Interviewer: A tryptophan sits on a strand of our target, a BrnT family toxin from Rhodobacterales, in the site covered by an antibody Fv.

The target sequence is: MRFSWDEAKREAVLAKHGIDFVDILPMFAGRLLVIPSHRDEPRWLAIGMVDGLEYAVVFTRRGDELRLISARRAKRNERRHYHAHEP

The starting design is: VH: QVQLVQSGPEVKKPGASVKVSCKASGYTFEDYYLSWVRQAPGQGLEWLGWIFPLLGLINYAQKFQGRVTMTTDTSTSTASMELRSLRSDDTAVYYCARQIYLILDEENGDYADFFDPWGQGTLVTVSS VL: DIQMTQSPVSLSASVGDRVTITCRASQSIYKELNWYQQKPGRAPKLLIYYASKLQTGGPSRFSGRGSETEFSLTISSLQPEDFATYYCQQGWSTPYTFGQGTKLEIK

How does the antibody meet that tryptophan?

Designer: With each chain numbered sequentially, it is target Trp44, and heavy-chain Asp31 and Leu54 rest against it. Nearby, heavy-chain Tyr33 hydrogen-bonds to the backbone of target Val34. The long CDR-H3 loop reaches from target Ile35 to a helical stretch carrying Asn77, His81 and His85, which the light chain also meets. All structures and outcomes here are computed predictions, and none comes from an experiment.

Interviewer: What happens with heavy-chain Y33F/L54F?

Designer: It ranks far worse than the start, which stays. Phe33 lacks the hydroxyl available for bonding to target Val34, and Phe54 is bulkier than the leucine lying among target Trp44, Phe59 and Arg61. Either could matter, but there is no reliable pose to inspect.

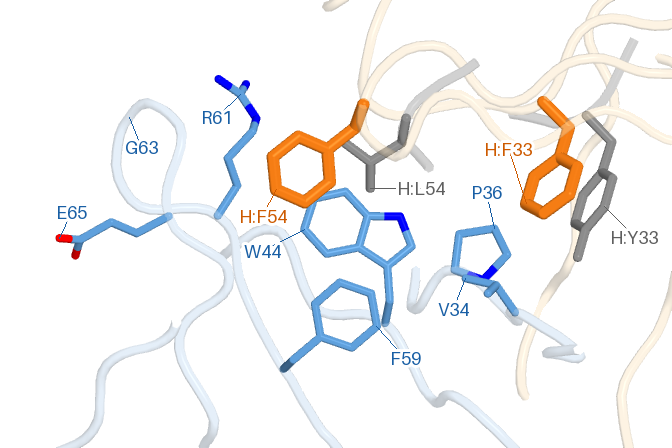
Heavy-chain Y33F/L54F near target Val34, Trp44 and Phe59, with old side chains gray, new ones orange and target residues blue. Only one of the repeated predictions is pictured each time, with dashes for its possible hydrogen bonds; the text counts only contacts that most of the models share.

Interviewer: And heavy-chain D31Y/Y111F?

Designer: This is a better predicted binder and becomes the best design so far. Tyr31 keeps the contact with target Trp44, adds a backbone hydrogen bond to it and reaches Pro42. Phe111 gives up a hydrogen bond to target Glu78 but still lies against Ile35, Glu78 and His81. The broader packing at position 31 plausibly helps, though neither edit is tested alone.

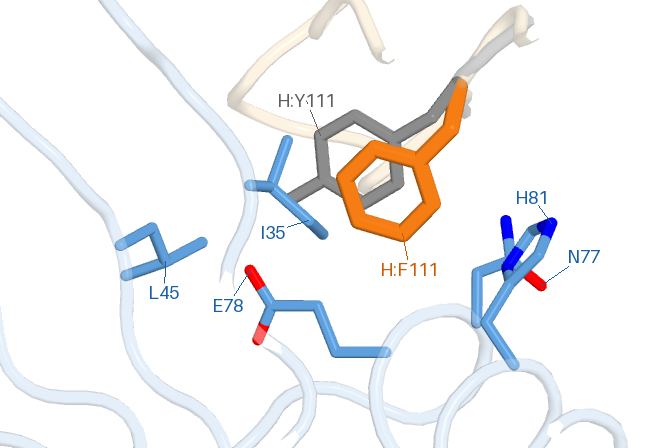
Heavy-chain Y111F near target Ile35, Glu78 and His81.

Interviewer: How does heavy-chain Y33F/Y101S fare?

Designer: It is far inferior by the score and is dropped. Tyr33 holds target Val34 and Pro36, while Tyr101 covers Ile35 and Pro36. The variant cannot be placed confidently, so I can only infer that removing a hydroxyl and a ring together loosens the hold on this strand.

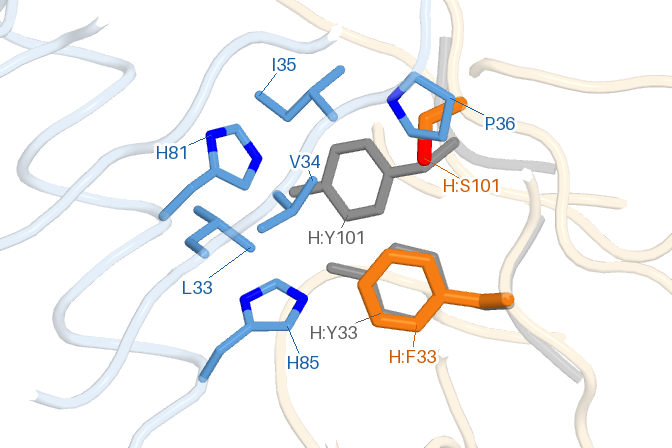
Heavy-chain Y33F/Y101S beside target Val34, Ile35 and Pro36.

Interviewer: What about heavy-chain F111H with light-chain E32S/S93L?

Designer: That is a far poorer predicted binder, so it is set aside. A polar ring replaces the phenylalanine against target Ile35, the glutamate bonded to target His81 becomes a short serine, and a bulkier residue arrives beside target Ala84. Without a dependable pose, I cannot separate these effects.

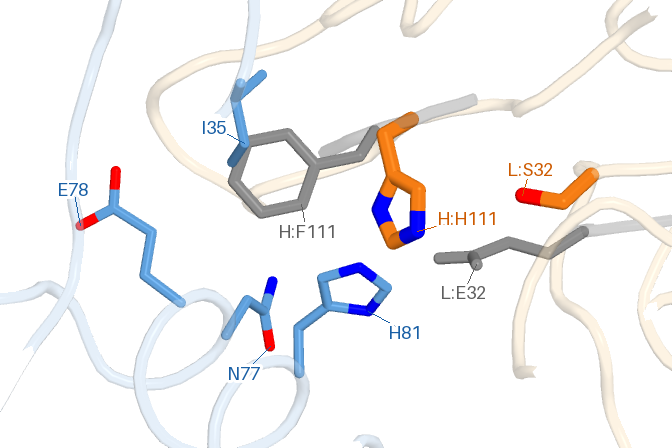
Heavy-chain F111H and light-chain E32S near target Ile35 and His81.

Interviewer: And heavy-chain E30D/Y33R/I103V?

Designer: It ranks far worse and is discarded. Beforehand, Glu30 only grazes target Arg61, and Ile103 meets target Ile35 and Ser37. Replacing the tyrosine on target Val34 with a flexible, charged arginine looks the most disruptive, but no trustworthy complex emerges to confirm that.

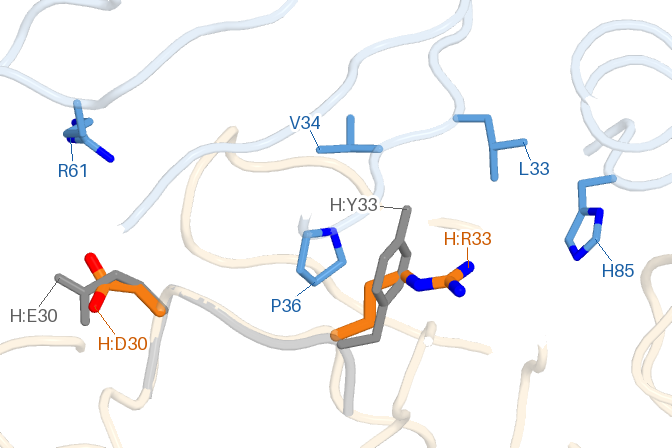
Heavy-chain E30D/Y33R with target Val34, Pro36 and Arg61.

Interviewer: What comes of heavy-chain L55V/I103G with light-chain T94I?

Designer: It is inferior by the score and is not kept. Val55 trades target Met1 for Phe59 while retaining Leu66, and Gly103 loses target Ile35 and Ser37. Light-chain Ile94 lies along target His85 to Pro87, but without the threonine's hydrogen bonds to the Ala84 and Glu86 backbone. Some contacts around target Trp44 also disappear, so the cost may be spread out.

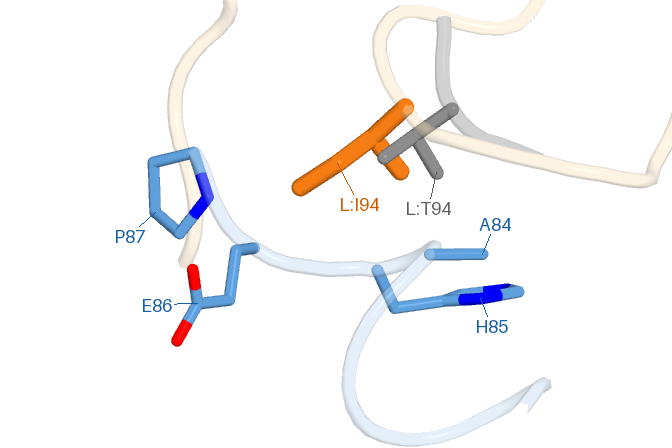
Light-chain T94I beside target Ala84, His85, Glu86 and Pro87.

Interviewer: How about heavy-chain Y33E with light-chain T94F?

Designer: This ranks far worse, leaving the best design so far unchanged. Both original residues bond to the target's backbone, Tyr33 at Val34 and Thr94 at Ala84 and Glu86. Such bonds need precise geometry, which these replacements may upset, although the new pose is too uncertain to read.

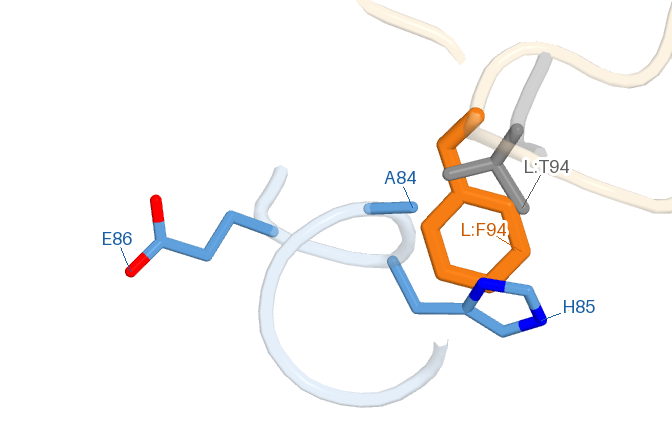
Light-chain T94F near target Ala84, His85 and Glu86.

Interviewer: And light-chain E32N/G91S?

Designer: It is superior by the score, and both edits carry forward. Asn32 loses the glutamate's hydrogen bond to target His81, and Ser91 only brushes target His81 and His85, so their own contacts do not explain the gain. The effect may be indirect: light-chain Trp92 now lies against target His81 and Ala84, and heavy-chain Tyr101 reaches target Leu33.

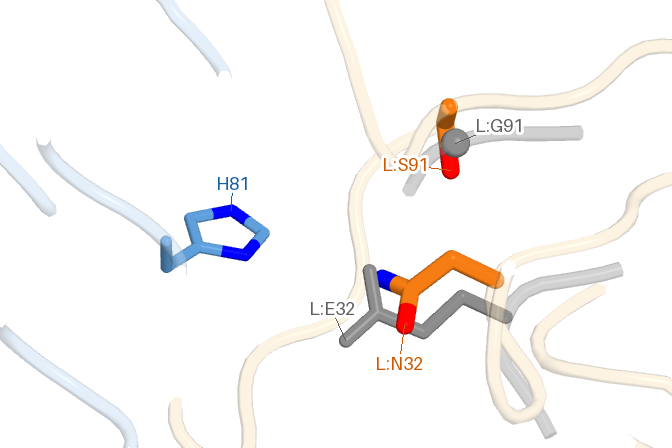
Light-chain E32N/G91S with target His81.

Interviewer: What does heavy-chain L54E/N108L/G109V do?

Designer: It gives a far poorer predicted binder, which is dropped. Glu54 puts a charge where leucine meets target Trp44 and Phe59. The other edits add hydrophobic bulk near target Asn77 and remove a glycine that may let the loop turn. These remain guesses, since no clear pose is found.

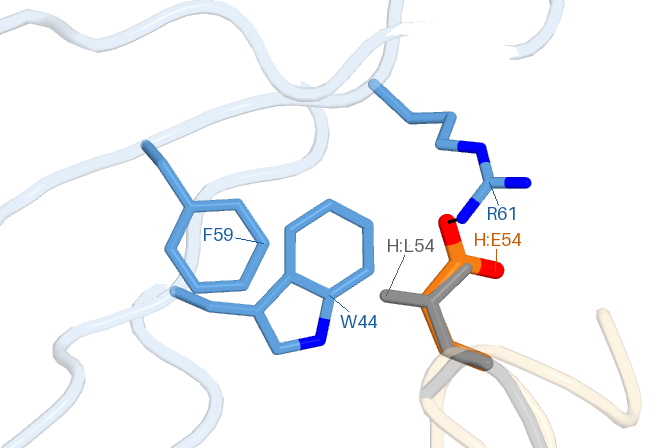
Heavy-chain L54E among target Trp44, Phe59 and Arg61.

Interviewer: And heavy-chain L102E/N108D?

Designer: It ranks about the same, so the best design so far stands. Position 102 has no lasting target contact in either form. Asp108 gains a salt bridge to target Arg76, while heavy-chain Tyr101 loses contacts with target Leu33 and His85. Gains and losses may cancel.

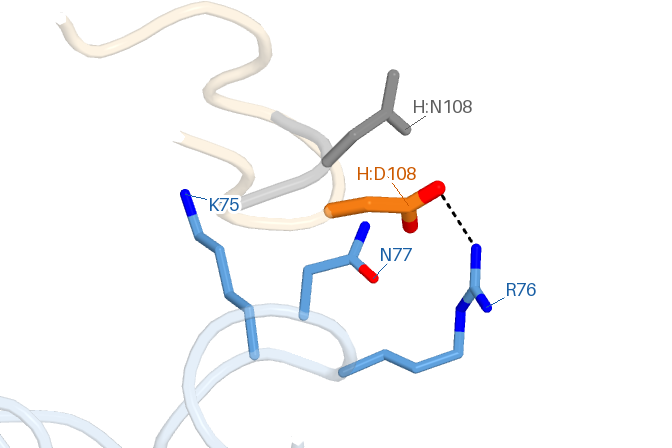
Heavy-chain N108D beside target Lys75, Arg76 and Asn77.

Interviewer: How does heavy-chain Y33L with light-chain S93I compare?

Designer: It is far inferior by the score and goes no further. Tyr33 and Ser93 hydrogen-bond to the target backbone at Val34 and Ala84, respectively. Hydrocarbon side chains cannot make such bonds, a plausible cause, though the variant has no reliable placement.

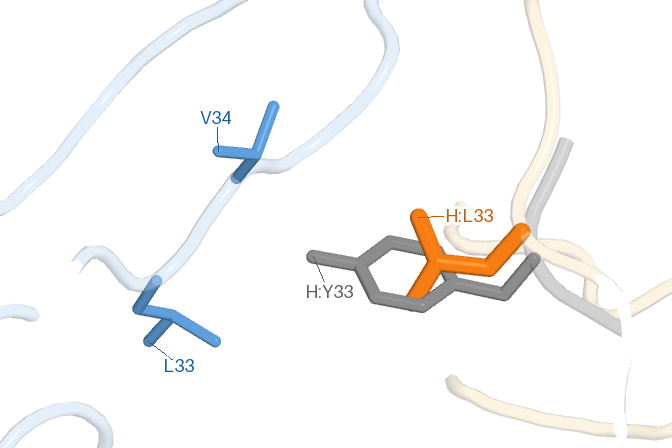
Heavy-chain Y33L near target Leu33 and Val34.

Interviewer: What about heavy-chain L57A with light-chain Y30L?

Designer: That ranks worse and is not adopted. Alanine no longer reaches target Val34 as Leu57 does, while light-chain position 30 skims target Arg80 before and after. The lost packing seems the likelier cause.

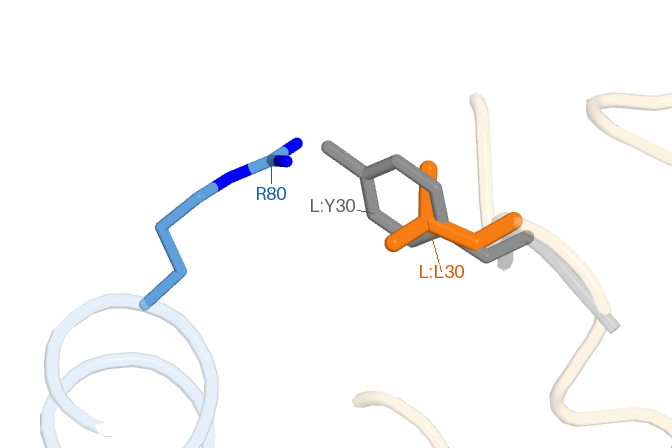
Light-chain Y30L beside target Arg80.

Interviewer: And heavy-chain Y31L/F52V?

Designer: It is a far poorer predicted binder, so both aromatics stay. Leu31 still meets target Pro42 and Trp44, but Val52 loses the phenylalanine's contact with target Val34. That suggests covering Val34 matters, though leucine may also be a poor substitute for the flat ring at position 31.

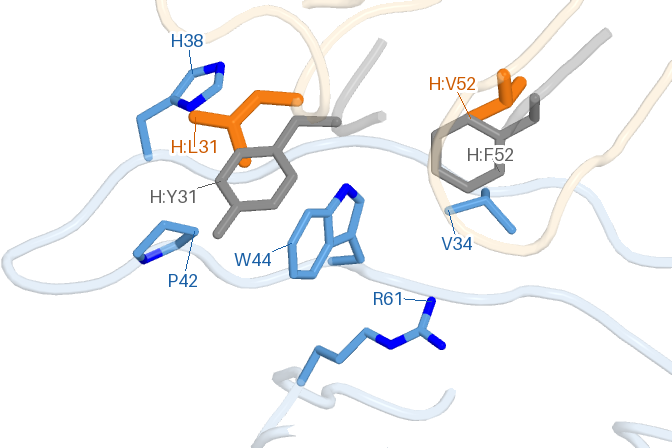
Heavy-chain Y31L/F52V with target Val34, Pro42 and Trp44.

Interviewer: What happens with heavy-chain E106D/N108D/D113N?

Designer: It ranks better and becomes the best design so far. Asp106 loses the salt bridge to target Arg39 but keeps its backbone bond to Lys75. Asp108 pairs with target Arg76, and position 113 remains marginal at target His85. Heavy-chain Asp110 and the Phe111 backbone now hydrogen-bond to target His81, so the loop as a whole may sit more favorably.

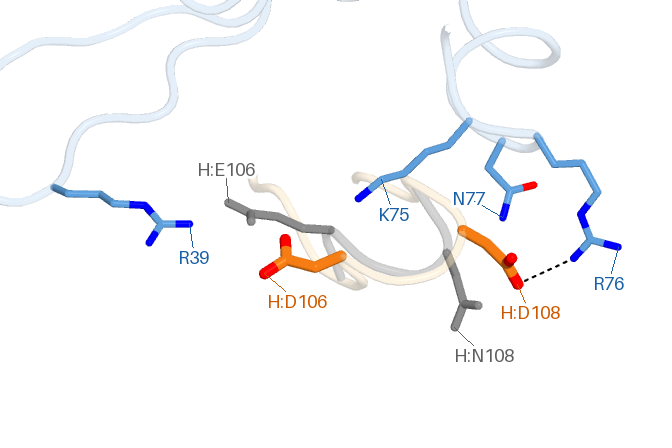
Heavy-chain E106D/N108D near target Arg39, Lys75, Arg76 and Asn77.

Interviewer: And heavy-chain Y33H/F52P with light-chain Y30L?

Designer: This one is inferior by the score and is left behind. His33 loses the hydrogen bond to target Val34, and Pro52 loses its contact there too. Light-chain Leu30 still meets target Arg80. Heavy-chain Trp50 picks up target Leu33 and His85, apparently without making up the difference.

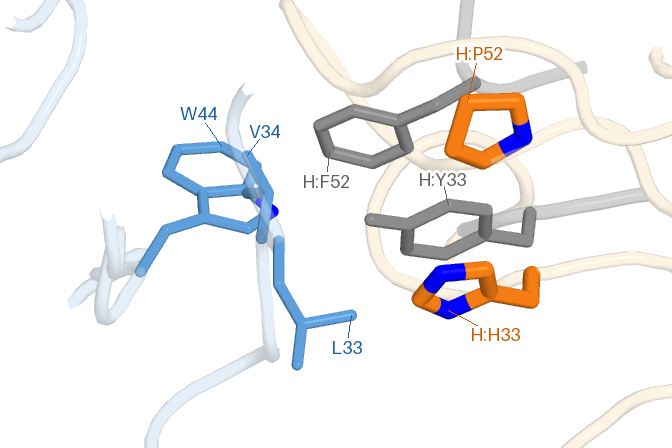
Heavy-chain Y33H/F52P beside target Leu33, Val34 and Trp44.

Interviewer: How does heavy-chain Y33F/L55W/D108I do?

Designer: It ranks far worse and is discarded. Phe33 has no hydrogen bond to target Val34 and hardly reaches it, consistent with a role for the tyrosine hydroxyl. Trp55 meets target Val34 and Phe59 instead of Leu66, perhaps displacing heavy-chain Leu54, which loses Phe59. Ile108 also gives up the salt bridge to target Arg76.

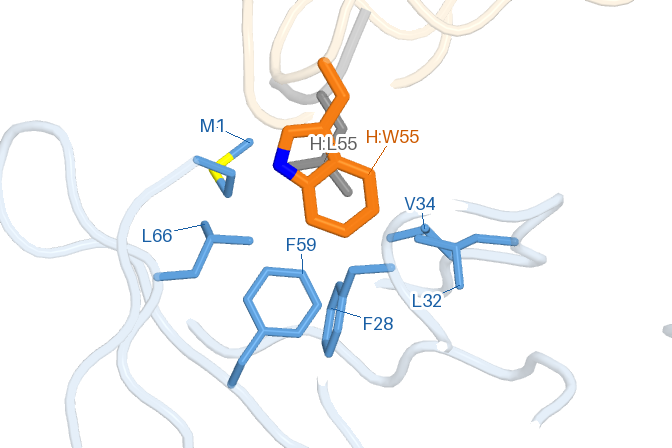
Heavy-chain L55W among target Val34, Phe59 and Leu66.

Interviewer: What about heavy-chain L55N/N113E?

Designer: It is a far poorer predicted binder, and neither edit is kept. A polar amide replaces the leucine against target Leu66, and a longer, charged side chain appears near target His85. Either might be unfavorable, but the modelled complex is too uncertain to say.

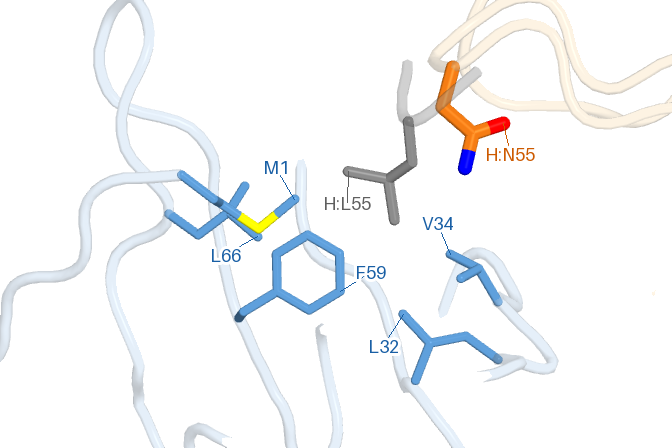
Heavy-chain L55N near target Met1, Phe59 and Leu66.

Interviewer: And heavy-chain L104I/D108N?

Designer: It is superior by the score and carries forward. Position 104 has no persistent target contact either way. Restoring Asn108 removes the salt bridge to target Arg76 while retaining a backbone bond to Asn77, so that bridge appears dispensable. Heavy-chain Leu55 gains target Phe59, and the heavy-chain Glu107 backbone bonds to target Lys75. Other contacts vanish, however, and the cause of the gain is unclear.

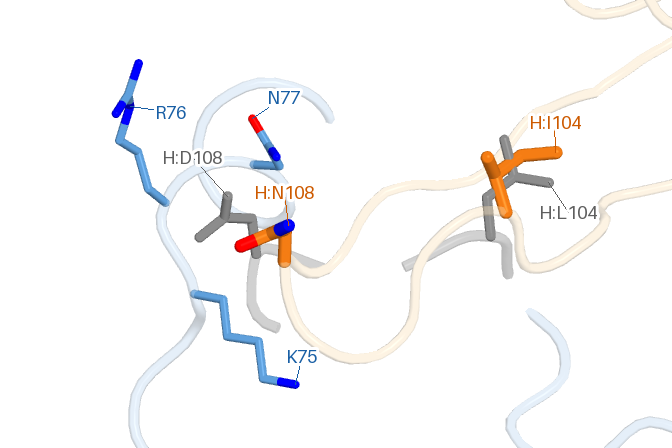
Heavy-chain L104I/D108N with target Lys75, Arg76 and Asn77.

Interviewer: Which design is best overall?

Designer: That one. It ranks far better than the start and has a confident predicted interface. It carries heavy-chain D31Y/L104I/E106D/Y111F/D113N and light-chain E32N/G91S.

Its sequence is: VH: QVQLVQSGPEVKKPGASVKVSCKASGYTFEYYYLSWVRQAPGQGLEWLGWIFPLLGLINYAQKFQGRVTMTTDTSTSTASMELRSLRSDDTAVYYCARQIYLIIDDENGDFANFFDPWGQGTLVTVSS VL: DIQMTQSPVSLSASVGDRVTITCRASQSIYKNLNWYQQKPGRAPKLLIYYASKLQTGGPSRFSGRGSETEFSLTISSLQPEDFATYYCQQSWSTPYTFGQGTKLEIK

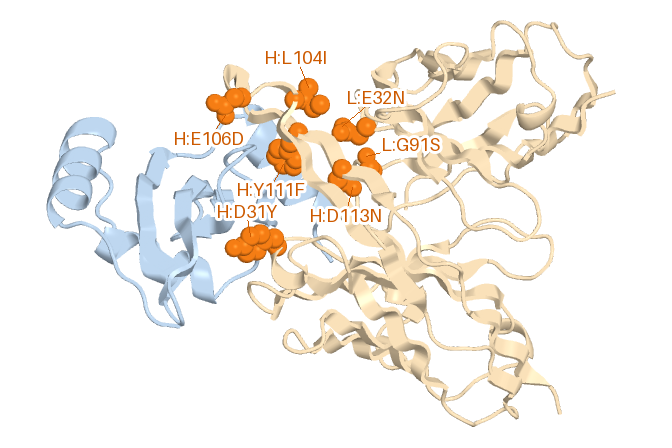
The whole final complex, with the target pale blue, the binder pale orange and side chains that differ from the start as orange spheres.

Interviewer: What does this target want from a binder?

Designer: Over the strands, the predictions favor aromatic and hydrophobic side chains. Heavy-chain Tyr31 covers target Pro42 and Trp44, heavy-chain Phe52 and Leu57 cover target Val34, and heavy-chain Leu54 and Leu55 fill the patch around target Phe59. Heavy-chain Tyr33 supplies both a ring and a hydrogen bond to the target backbone. Every variant replacing it ranks worse, though always alongside other edits.

Between strand and helix, they favor the rings of heavy-chain Tyr101 and Phe111, with polar residues at heavy-chain positions 106 to 108 offering backbone bonds to target Lys75 and Asn77. Around target Ala84 and His85, they favor light-chain Trp92 for packing and Ser93, Thr94 and Tyr96 for hydrogen bonds.

With the caution that edits come in groups, the predictions argue against shrinking the residues over target Val34, making heavy-chain positions 54 and 55 polar or bulkier, and putting large hydrophobic residues at light-chain positions 93 and 94. They also suggest that an added salt bridge is not, by itself, a reason to keep an edit.